The target was a DUF1491 family protein from Acetobacter. Its binding site comprised the extended N-terminal segment, the helix that follows, and a few residues from nearby strands and a loop, mixing nonpolar side chains with several arginines.

Target sequence: MSSDTPPRLRTDLVARALLRQSGLDGRSAMLLRKGDPDAGGILVVLAGRNGEGIVLSQTRTDAGEPAWRRGTGTDPVPPEQIQTYIDRQLQYDPDLWVLEIETTDFSPPFEAILI

Starting binder, a helical miniprotein of 90 residues: MTREDYRETAEALEEILRRYHRLGTDEEKANYLMEELARLAAAPNISADIRMVFKILFILLAAGEDLNDIEEELRELVRKLREEEERLAN

Here is the predicted structure of the unmutated complex.
């Protein structure tokens, strides 16, 4: 029975799309770390001009809809705290992709449910 | 999604793929798929997961992704939709 597996694209395609969407909105975006191309998860660093930022990690709402969690909290944190968070997540899940997107308001340039 | 929602979405994609193959140039094929993916992404009767697939494929296509890769993903989606339709059949 595979009825409880939602349809999804390979992670390399999702990551590429997120980077391309950011570029279409005029934001600098780059791949900091490649993860597993088929089934990896994605971390997105929303980075300000001074290096402070928020890290988004993939999750789901209570209703099961795709969403993003602010893994570092609601306020931007210094770059060393960003790196500490990422390193800890990679320790738990070495298959993660890490993307960085320039921001002025610490919001993603892609349509997203934030929880 | 109901059984009918799965069936209707799969049927729409199958028709899109049939028409896609009759187009003569890659430019015509890309333009056709972009128009159809945007329409499908706006449909009210699909899950958020499927809507995200359509939106992501649209972005990739607009960025020049290989048409064969887009078609492969659409065919995989059709297979999954038909599996769900069948699972809900009596």
């Amino acid at each position: 029975m595979s009825s409880d597996t939602p349809p999804r694209l390979r992670t390399d395609l999702v990551a590429r799309a997120l980077l391309r969407q950011s570029g279409l909105d005029g934001r600098s975006a780059m791949l900091l770390r490649k993860g597993d191309p088929d089934a990896g998860g994605i971390l997105v660093v929303l980075a300000g001009r001074n290096g402070e930022g928020i890290v988004l990690s993939q999750t789901r709402t209570d209703a099961g809809e795709p969403a993003w969690r602010r893994g570092t909290g609601t306020d931007p944190v210094p770059p060393e705290q960003i790196q500490t968070y990422i390193d800890r997540q990679l320790q738990y899940d070495p298959d993660l992709w890490v993307l960085e997107i320039e921001t002025t308001d610490f919001s993603p340039p892609f349509e997203a449910i934030l929880i | 999604m109901t059984r009918e929602d799965y069936r209707e979405t799969a049927e729409a994609l199958e028709e899109i793929l049939r028409r896609y193959h009759r187009l003569g140039t890659d430019e015509e094929k890309a333009n056709y798929l972009m128009e159809e993916l945007a329409r499908l992404a706006a449909a009210p009767n699909i899950s958020a997961d499927i809507r995200m697939v359509f939106k992501i494929l649209f972005i990739l296509l607009a960025a020049g992704e290989d048409l064969n890769d887009i078609e492969e993903e659409l065919r995989e989606l059709v297979r999954k939709l038909r599996e769900e339709e069948e699972r809900l059949a009596n």

In the starting model, binder helix 3 lay along the target from P6 to Q21, with further contacts from the following loop and helix 4. All structures were predictions, and effects on binding were inferred by scoring their interfaces, not measured. Every swap was made in the binder, and each variant was compared with the parent sequence, meaning the best design up to that point.

## Variant 1: K55R

K55R ranked about level with the parent sequence and was not kept. Lysine at this helix 3 position formed a salt bridge with target E111, and arginine did the same, suggesting that either long, positive side chain suited the site.

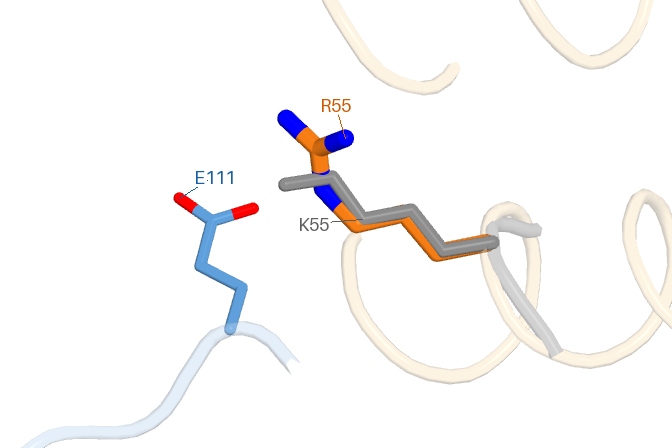
K55R beside target E111, with the old side chain in gray, the new one in orange and the target in blue. Throughout, dashed lines are the polar contacts of just the one model drawn; a bond that most other predictions lack is treated as absent in the text.

## Variant 2: D49I

D49I was predicted to impair binding severely and was discarded. In helix 3, D49 had rested against target P6 and formed a salt bridge with target R60. Isoleucine offered no charge to pair with the arginine, a likely cause, although the new complex could not be modelled reliably.

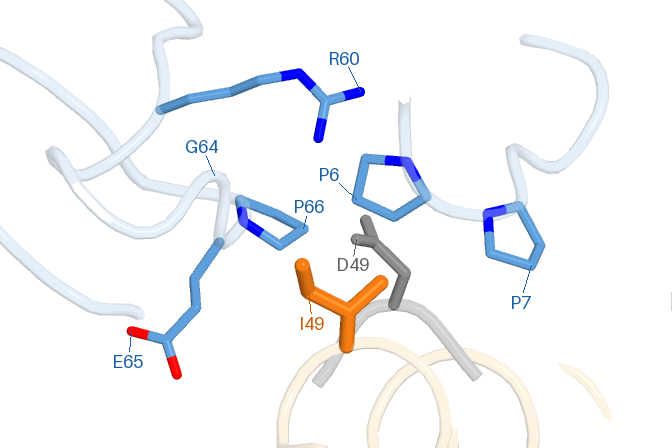
D49I with target P6, P7, R60, G64, E65 and P66.

## Variant 3: D49Q

D49Q ranked far worse, so aspartate stayed. Glutamine is polar and can form hydrogen bonds, but it is neutral and longer, and the binder's placement was again uncertain. Polarity alone apparently could not replace a short, negative side chain facing target R60.

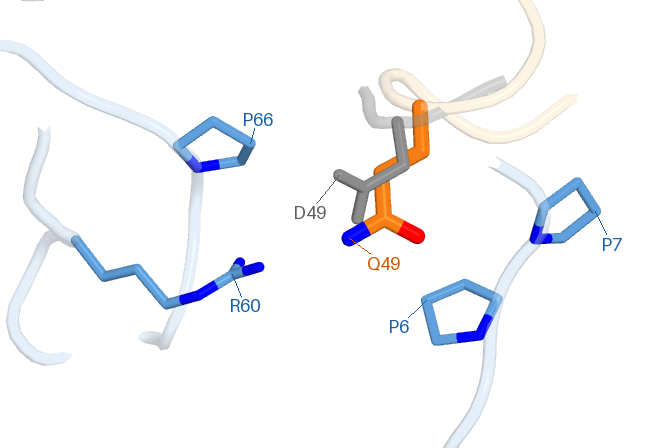
D49Q with target P6, P7, R60 and P66.

## Variant 4: A63V

A63V left predicted binding essentially unchanged and was not adopted. Near the end of helix 3, alanine had touched target R20. Valine kept that contact, added a backbone hydrogen bond with R20 and reached target L24. Meanwhile, binder E65 settled against target R16 as binder L60 lost touch with it, and the rearrangement brought no evident net gain.

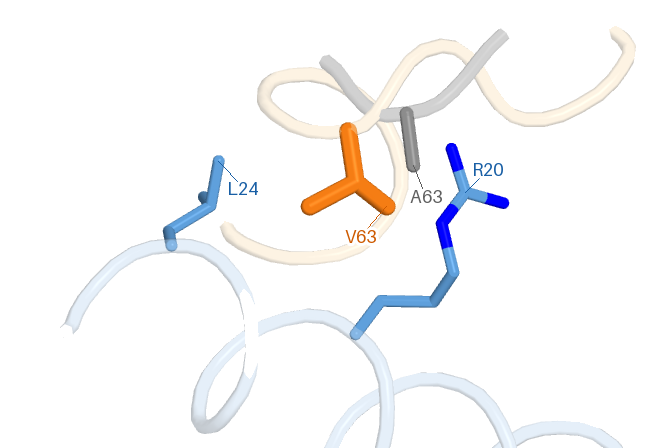
A63V with target R20 and L24.

## Variant 5: V53I

V53I was predicted to improve binding and entered the parent sequence. Valine, in helix 3, had lain against target R8 and L9, and isoleucine extended that contact to target P7. Its extra carbon probably filled space along the N-terminal segment while preserving the β-branched shape of valine.

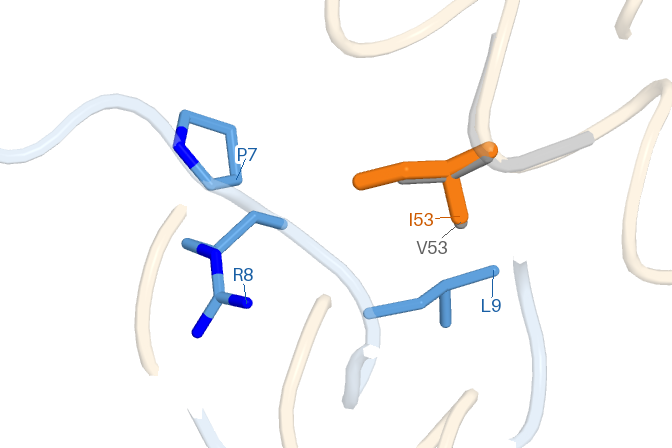
V53I with target P7, R8 and L9.

## Variant 6: L57Y

L57Y was far inferior by the score and was dropped. Like the leucine in helix 3, tyrosine contacted target L9, but binder E73 lost its contact with L9, and binder D49 its contact with target P6. The larger ring may have crowded the interface and displaced other side chains.

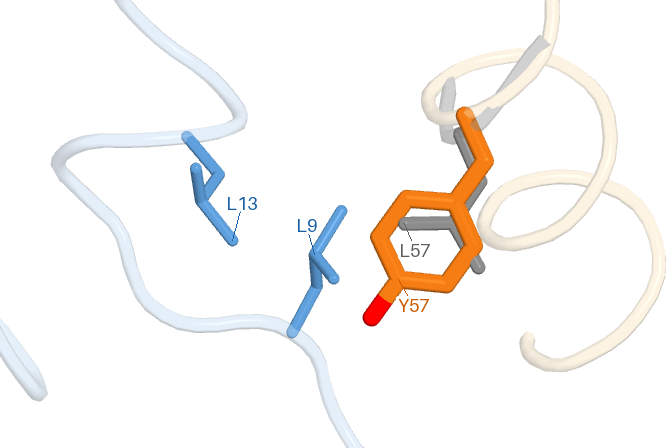
L57Y with target L9 and L13.

## Variant 7: A41Q/I53V/K55N

A41Q/I53V/K55N ranked worse, leaving the parent sequence in place. Returning to valine gave up the contact with target P7, and the short, neutral asparagine lost the salt bridge to target E111. Binder position 41, in helix 2, had no persistent target contact in either form. Variant 5 suggested that I53V contributed, but the other swaps were not isolated.

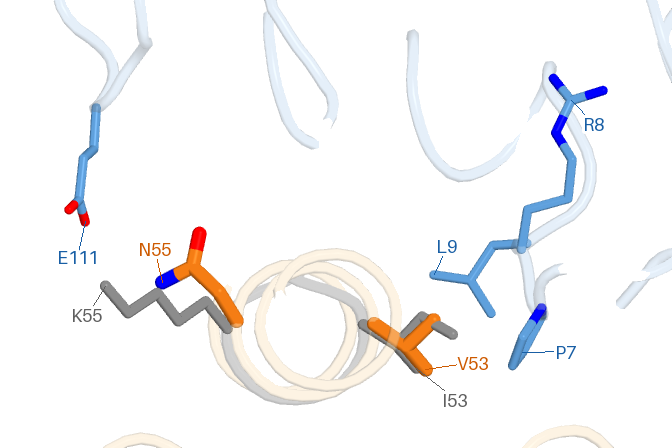
I53V and K55N with target P7, R8, L9 and E111.

## Variant 8: L60E/A63D/E73Y

L60E/A63D/E73Y was predicted to impair binding greatly and was rejected. In the parent sequence, L60 had met target L13, R16 and A17, A63 had met target R20, and E73 in helix 4 had met target L9 and L13. No dependable arrangement emerged for the variant. Placing a charge against the nonpolar L13 and A17 was plausibly costly, but no single swap could be blamed.

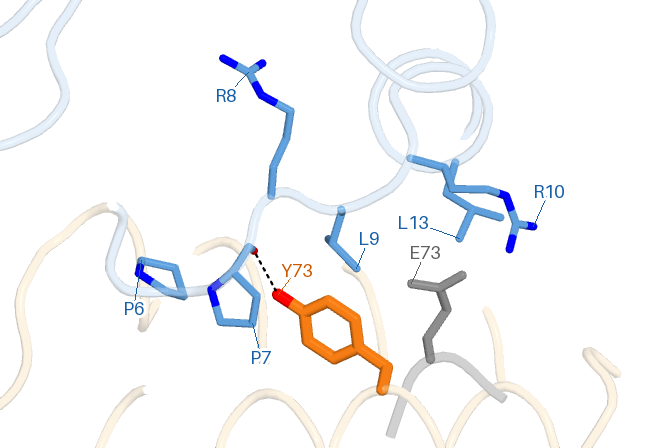
E73Y with target P6, P7, R8, L9, R10 and L13.

## Variant 9: M52W/I56M/A63D

The helix 3 swaps M52W/I56M/A63D ranked far worse and were not kept. Tryptophan retained the contact of M52 with target P66 and added target V14, while M56 kept target L9 but lost V14. Binder D63 gained a salt bridge to target R20, and binder I59 and E73 newly touched target R20 and R10, respectively. However, binder D49 separated from target P6 and R60, a loss that may have outweighed the additions.

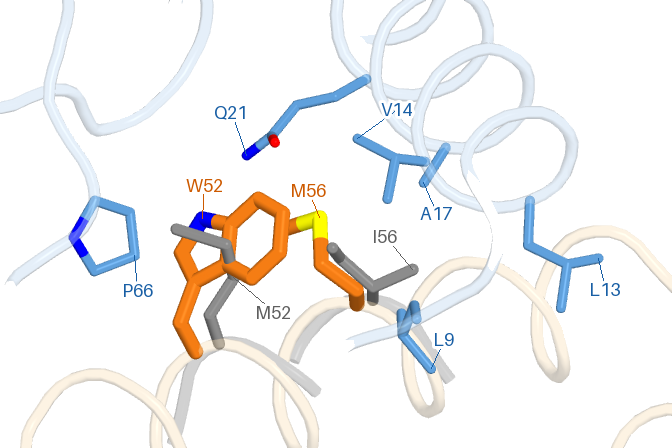
I56M and M52W with target L9, L13, V14, A17, Q21 and P66.

## Variant 10: L57M/E65S/E73M

L57M/E65S/E73M was greatly inferior by the score and was set aside. Binder L57 and E73 had both contacted target L9, E73 had also touched target L13, and binder E65 in the loop had paired with target R16. The new model was too uncertain to assign contacts. Removing negative charge opposite an arginine-rich surface was one possible cause, and altered packing around L9 another.

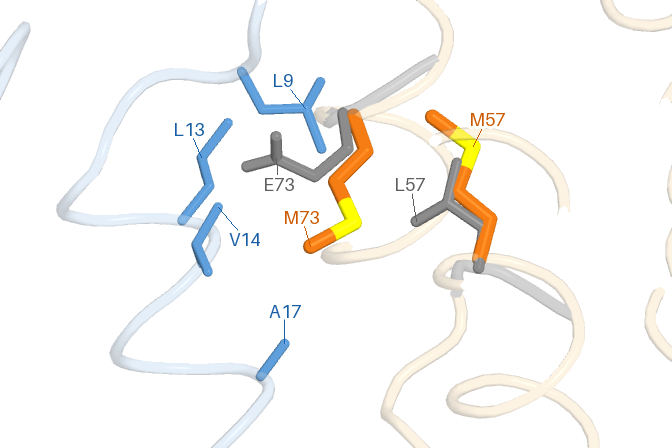
E73M and L57M with target L9, L13, V14 and A17, the old binder superimposed on the new pose.

## Variant 11: E76K

E76K ranked better and was carried forward. The glutamate in helix 4 had made no lasting target contact, whereas lysine hydrogen-bonded to the backbone of target R8. Binder K80 also gained a hydrogen bond to the backbone of target T5, binder D49 reached target P7, and binder E65 paired with target R20. Unlike glutamate, lysine can donate to a backbone carbonyl, which may have helped secure the extended segment.

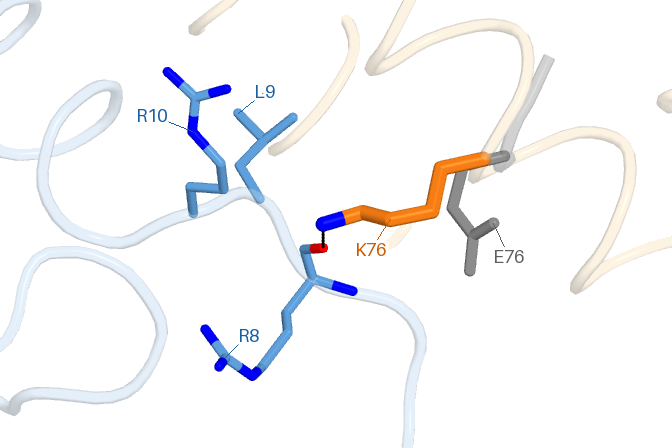
E76K with target R8, L9 and R10.

## Variant 12: I59Y/L60S/R87Y

I59Y/L60S/R87Y was predicted to impair binding sharply and was discarded. Binder I59 had sat against target A17 and Q21, but tyrosine only grazed Q21. Binder L60 had covered target L13, R16 and A17, whereas serine scarcely reached L13 and A17, and binder E73 lost L13. In helix 4, Y87 contacted target M1 and S2, where arginine had brushed S3 and D4. That gain probably could not offset the thinner packing on the target helix.

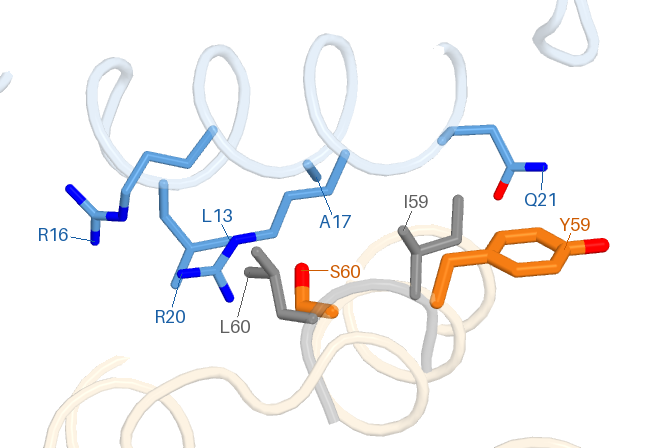
I59Y and L60S with target L13, R16, A17, R20 and Q21.

## Variant 13: I59T/D69G/K80F

I59T/D69G/K80F ranked far worse and was not adopted. Threonine kept target A17 but lost Q21, and glycine, which tends to destabilize helices, removed faint contacts with target R10 and R16. In helix 4, F80 lay along target D4 to P7 but lacked the lysine's hydrogen bonds to the backbone of target S3 and T5. Binder D49, I50 and I53 all lost target P7, with I53 gaining P6, suggesting that the segment had shifted.

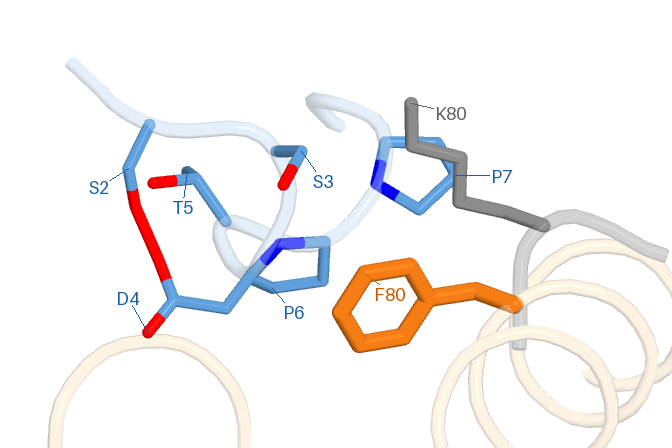
K80F with target S2, S3, D4, T5, P6 and P7.

## Variant 14: K80F

K80F alone was far inferior by the score, so lysine was retained. Phenylalanine contacted target P6 and P7 but could not hydrogen-bond to the target backbone, and binder I50 lost P7. This swap was thus sufficient for a large predicted loss, probably because nonpolar contact was a poor substitute for those hydrogen bonds.

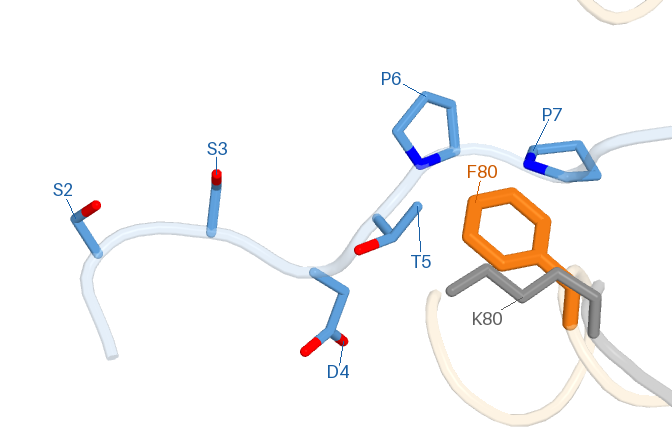
The single swap K80F with target S2 through P7.

## Variant 15: I53L

I53L was predicted to impair binding strongly and was rejected. Leucine touched target P7, R8 and L9 just as isoleucine had, so the contacts did not explain the result. A preference for β-branching would fit the behavior of valine, isoleucine and leucine here, but remained an inference.

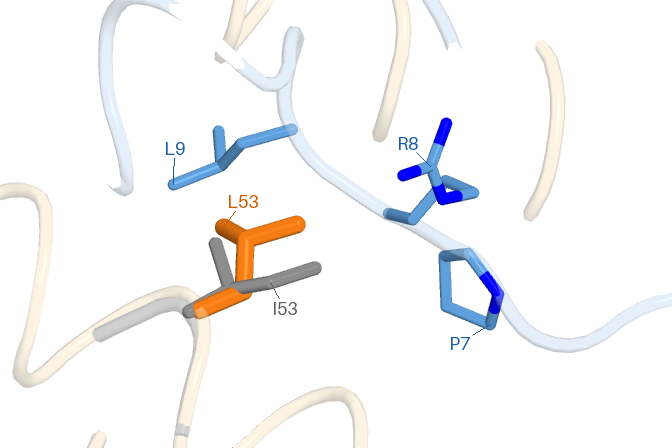
I53L with target P7, R8 and L9.

## Variant 16: Y6R/L61A/E65D

Y6R/L61A/E65D was superior by the score and became the parent sequence. Binder positions 6 (helix 1) and 61 (helix 3) had no consistent target contact before or after. In the loop, the shorter D65 kept the salt bridge to target R20 but released target R16. Binder D69 gained contact with target L13, and binder R87 a hydrogen bond to target S3. The binder may have seated differently, but the gain could not be assigned to one swap.

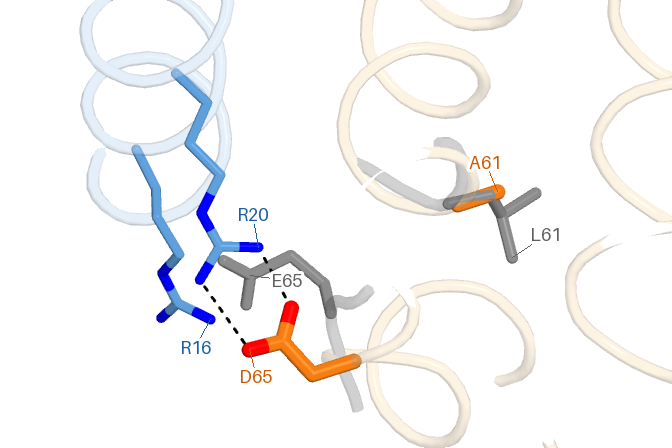
E65D and L61A with target R16 and R20.

## Variant 17: D65W

D65W ranked worse and was dropped. Tryptophan exchanged the salt bridge with target R20 for contact with target L13 and R16, while binder D69 lost its contact with L13 and its salt bridge to R16. The loop appeared better served by an acid than by a bulky ring.

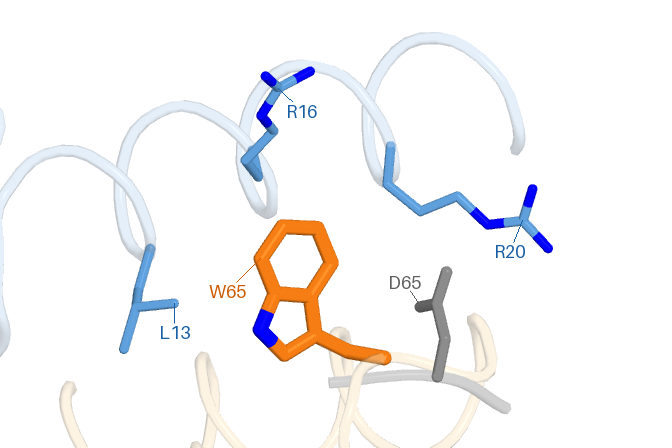
D65W with target L13, R16 and R20.

## Variant 18: I53A/D66H/E83R

I53A/D66H/E83R was predicted to impair binding and was not kept. Alanine retained target L9 but no longer reached P7 or R8. In the loop, histidine replaced the salt bridges of D66 to target R16 and R20 with a hydrogen bond to R16, and E83R in helix 4 removed a marginal contact with target M1. Binder D69 also lost its salt bridge to R16, and binder K80 its bond to the backbone of target S2. Both reduced packing and lost charge pairing may have contributed.

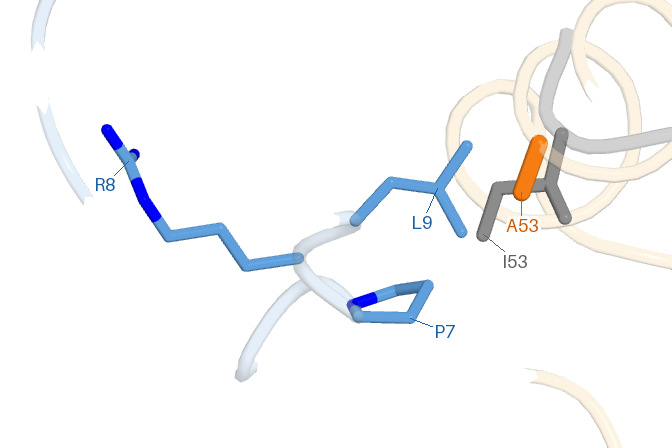
I53A with target P7, R8 and L9.

## Variant 19: S47T

S47T was comparable by the score, and the parent sequence stood. Neither residue at this loop position engaged the target steadily. Binder K80 lost its hydrogen bond to the backbone of target S2, suggesting that this particular bond mattered little.

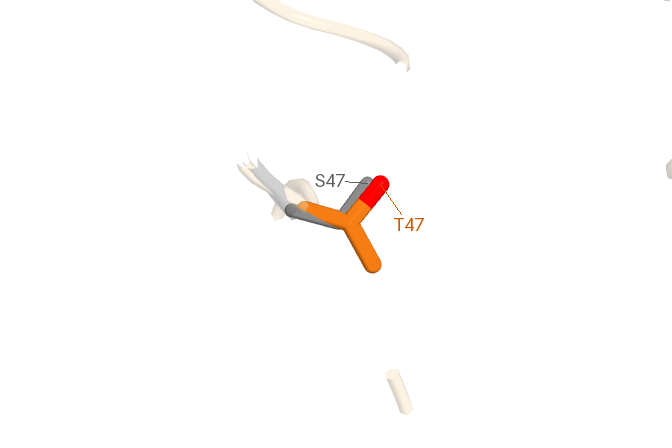
S47T, with no target residue near enough to be drawn.

## Final design and target preferences

The best design was variant 16, which carried Y6R/V53I/L61A/E65D/E76K. It ranked far better than the start, and its interface was predicted with confidence.

Final sequence: MTREDRRETAEALEEILRRYHRLGTDEEKANYLMEELARLAAAPNISADIRMIFKILFILAAAGDDLNDIEEELRKLVRKLREEEERLAN

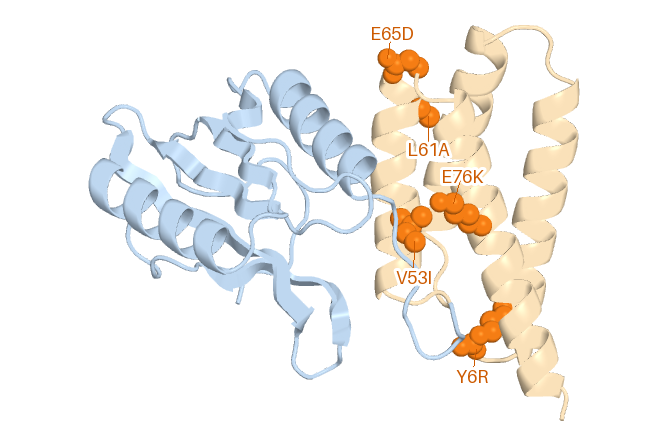
The final complex, with the target in pale blue, the binder in pale orange and side chains that differ from the start as orange spheres.

The predictions favored an aliphatic face on binder helix 3: I53 against target P7 to L9, I56 and L57 on target L9, and I59 and L60 along the target helix. Shape appeared to matter, since isoleucine outranked both valine and leucine at position 53, and tyrosine was poorly tolerated at 57.

Around that face, the models favored complementary charges: binder D49 for target R60, lysine or arginine at 55 for target E111, and acids at binder positions 65, 66, 69 and 72 for target R10, R16 and R20. On helix 4, they preferred lysines at 76 and 80, able to hydrogen-bond to the target's N-terminal backbone, although the K76 bond was not among the final model's contacts.

The changes to avoid, by these predictions, were a neutral residue in place of binder D49 and an aromatic ring at 57, 65 or 80. Small polar or charged replacements for binder L60 also looked unfavorable, though they were tested only alongside other swaps.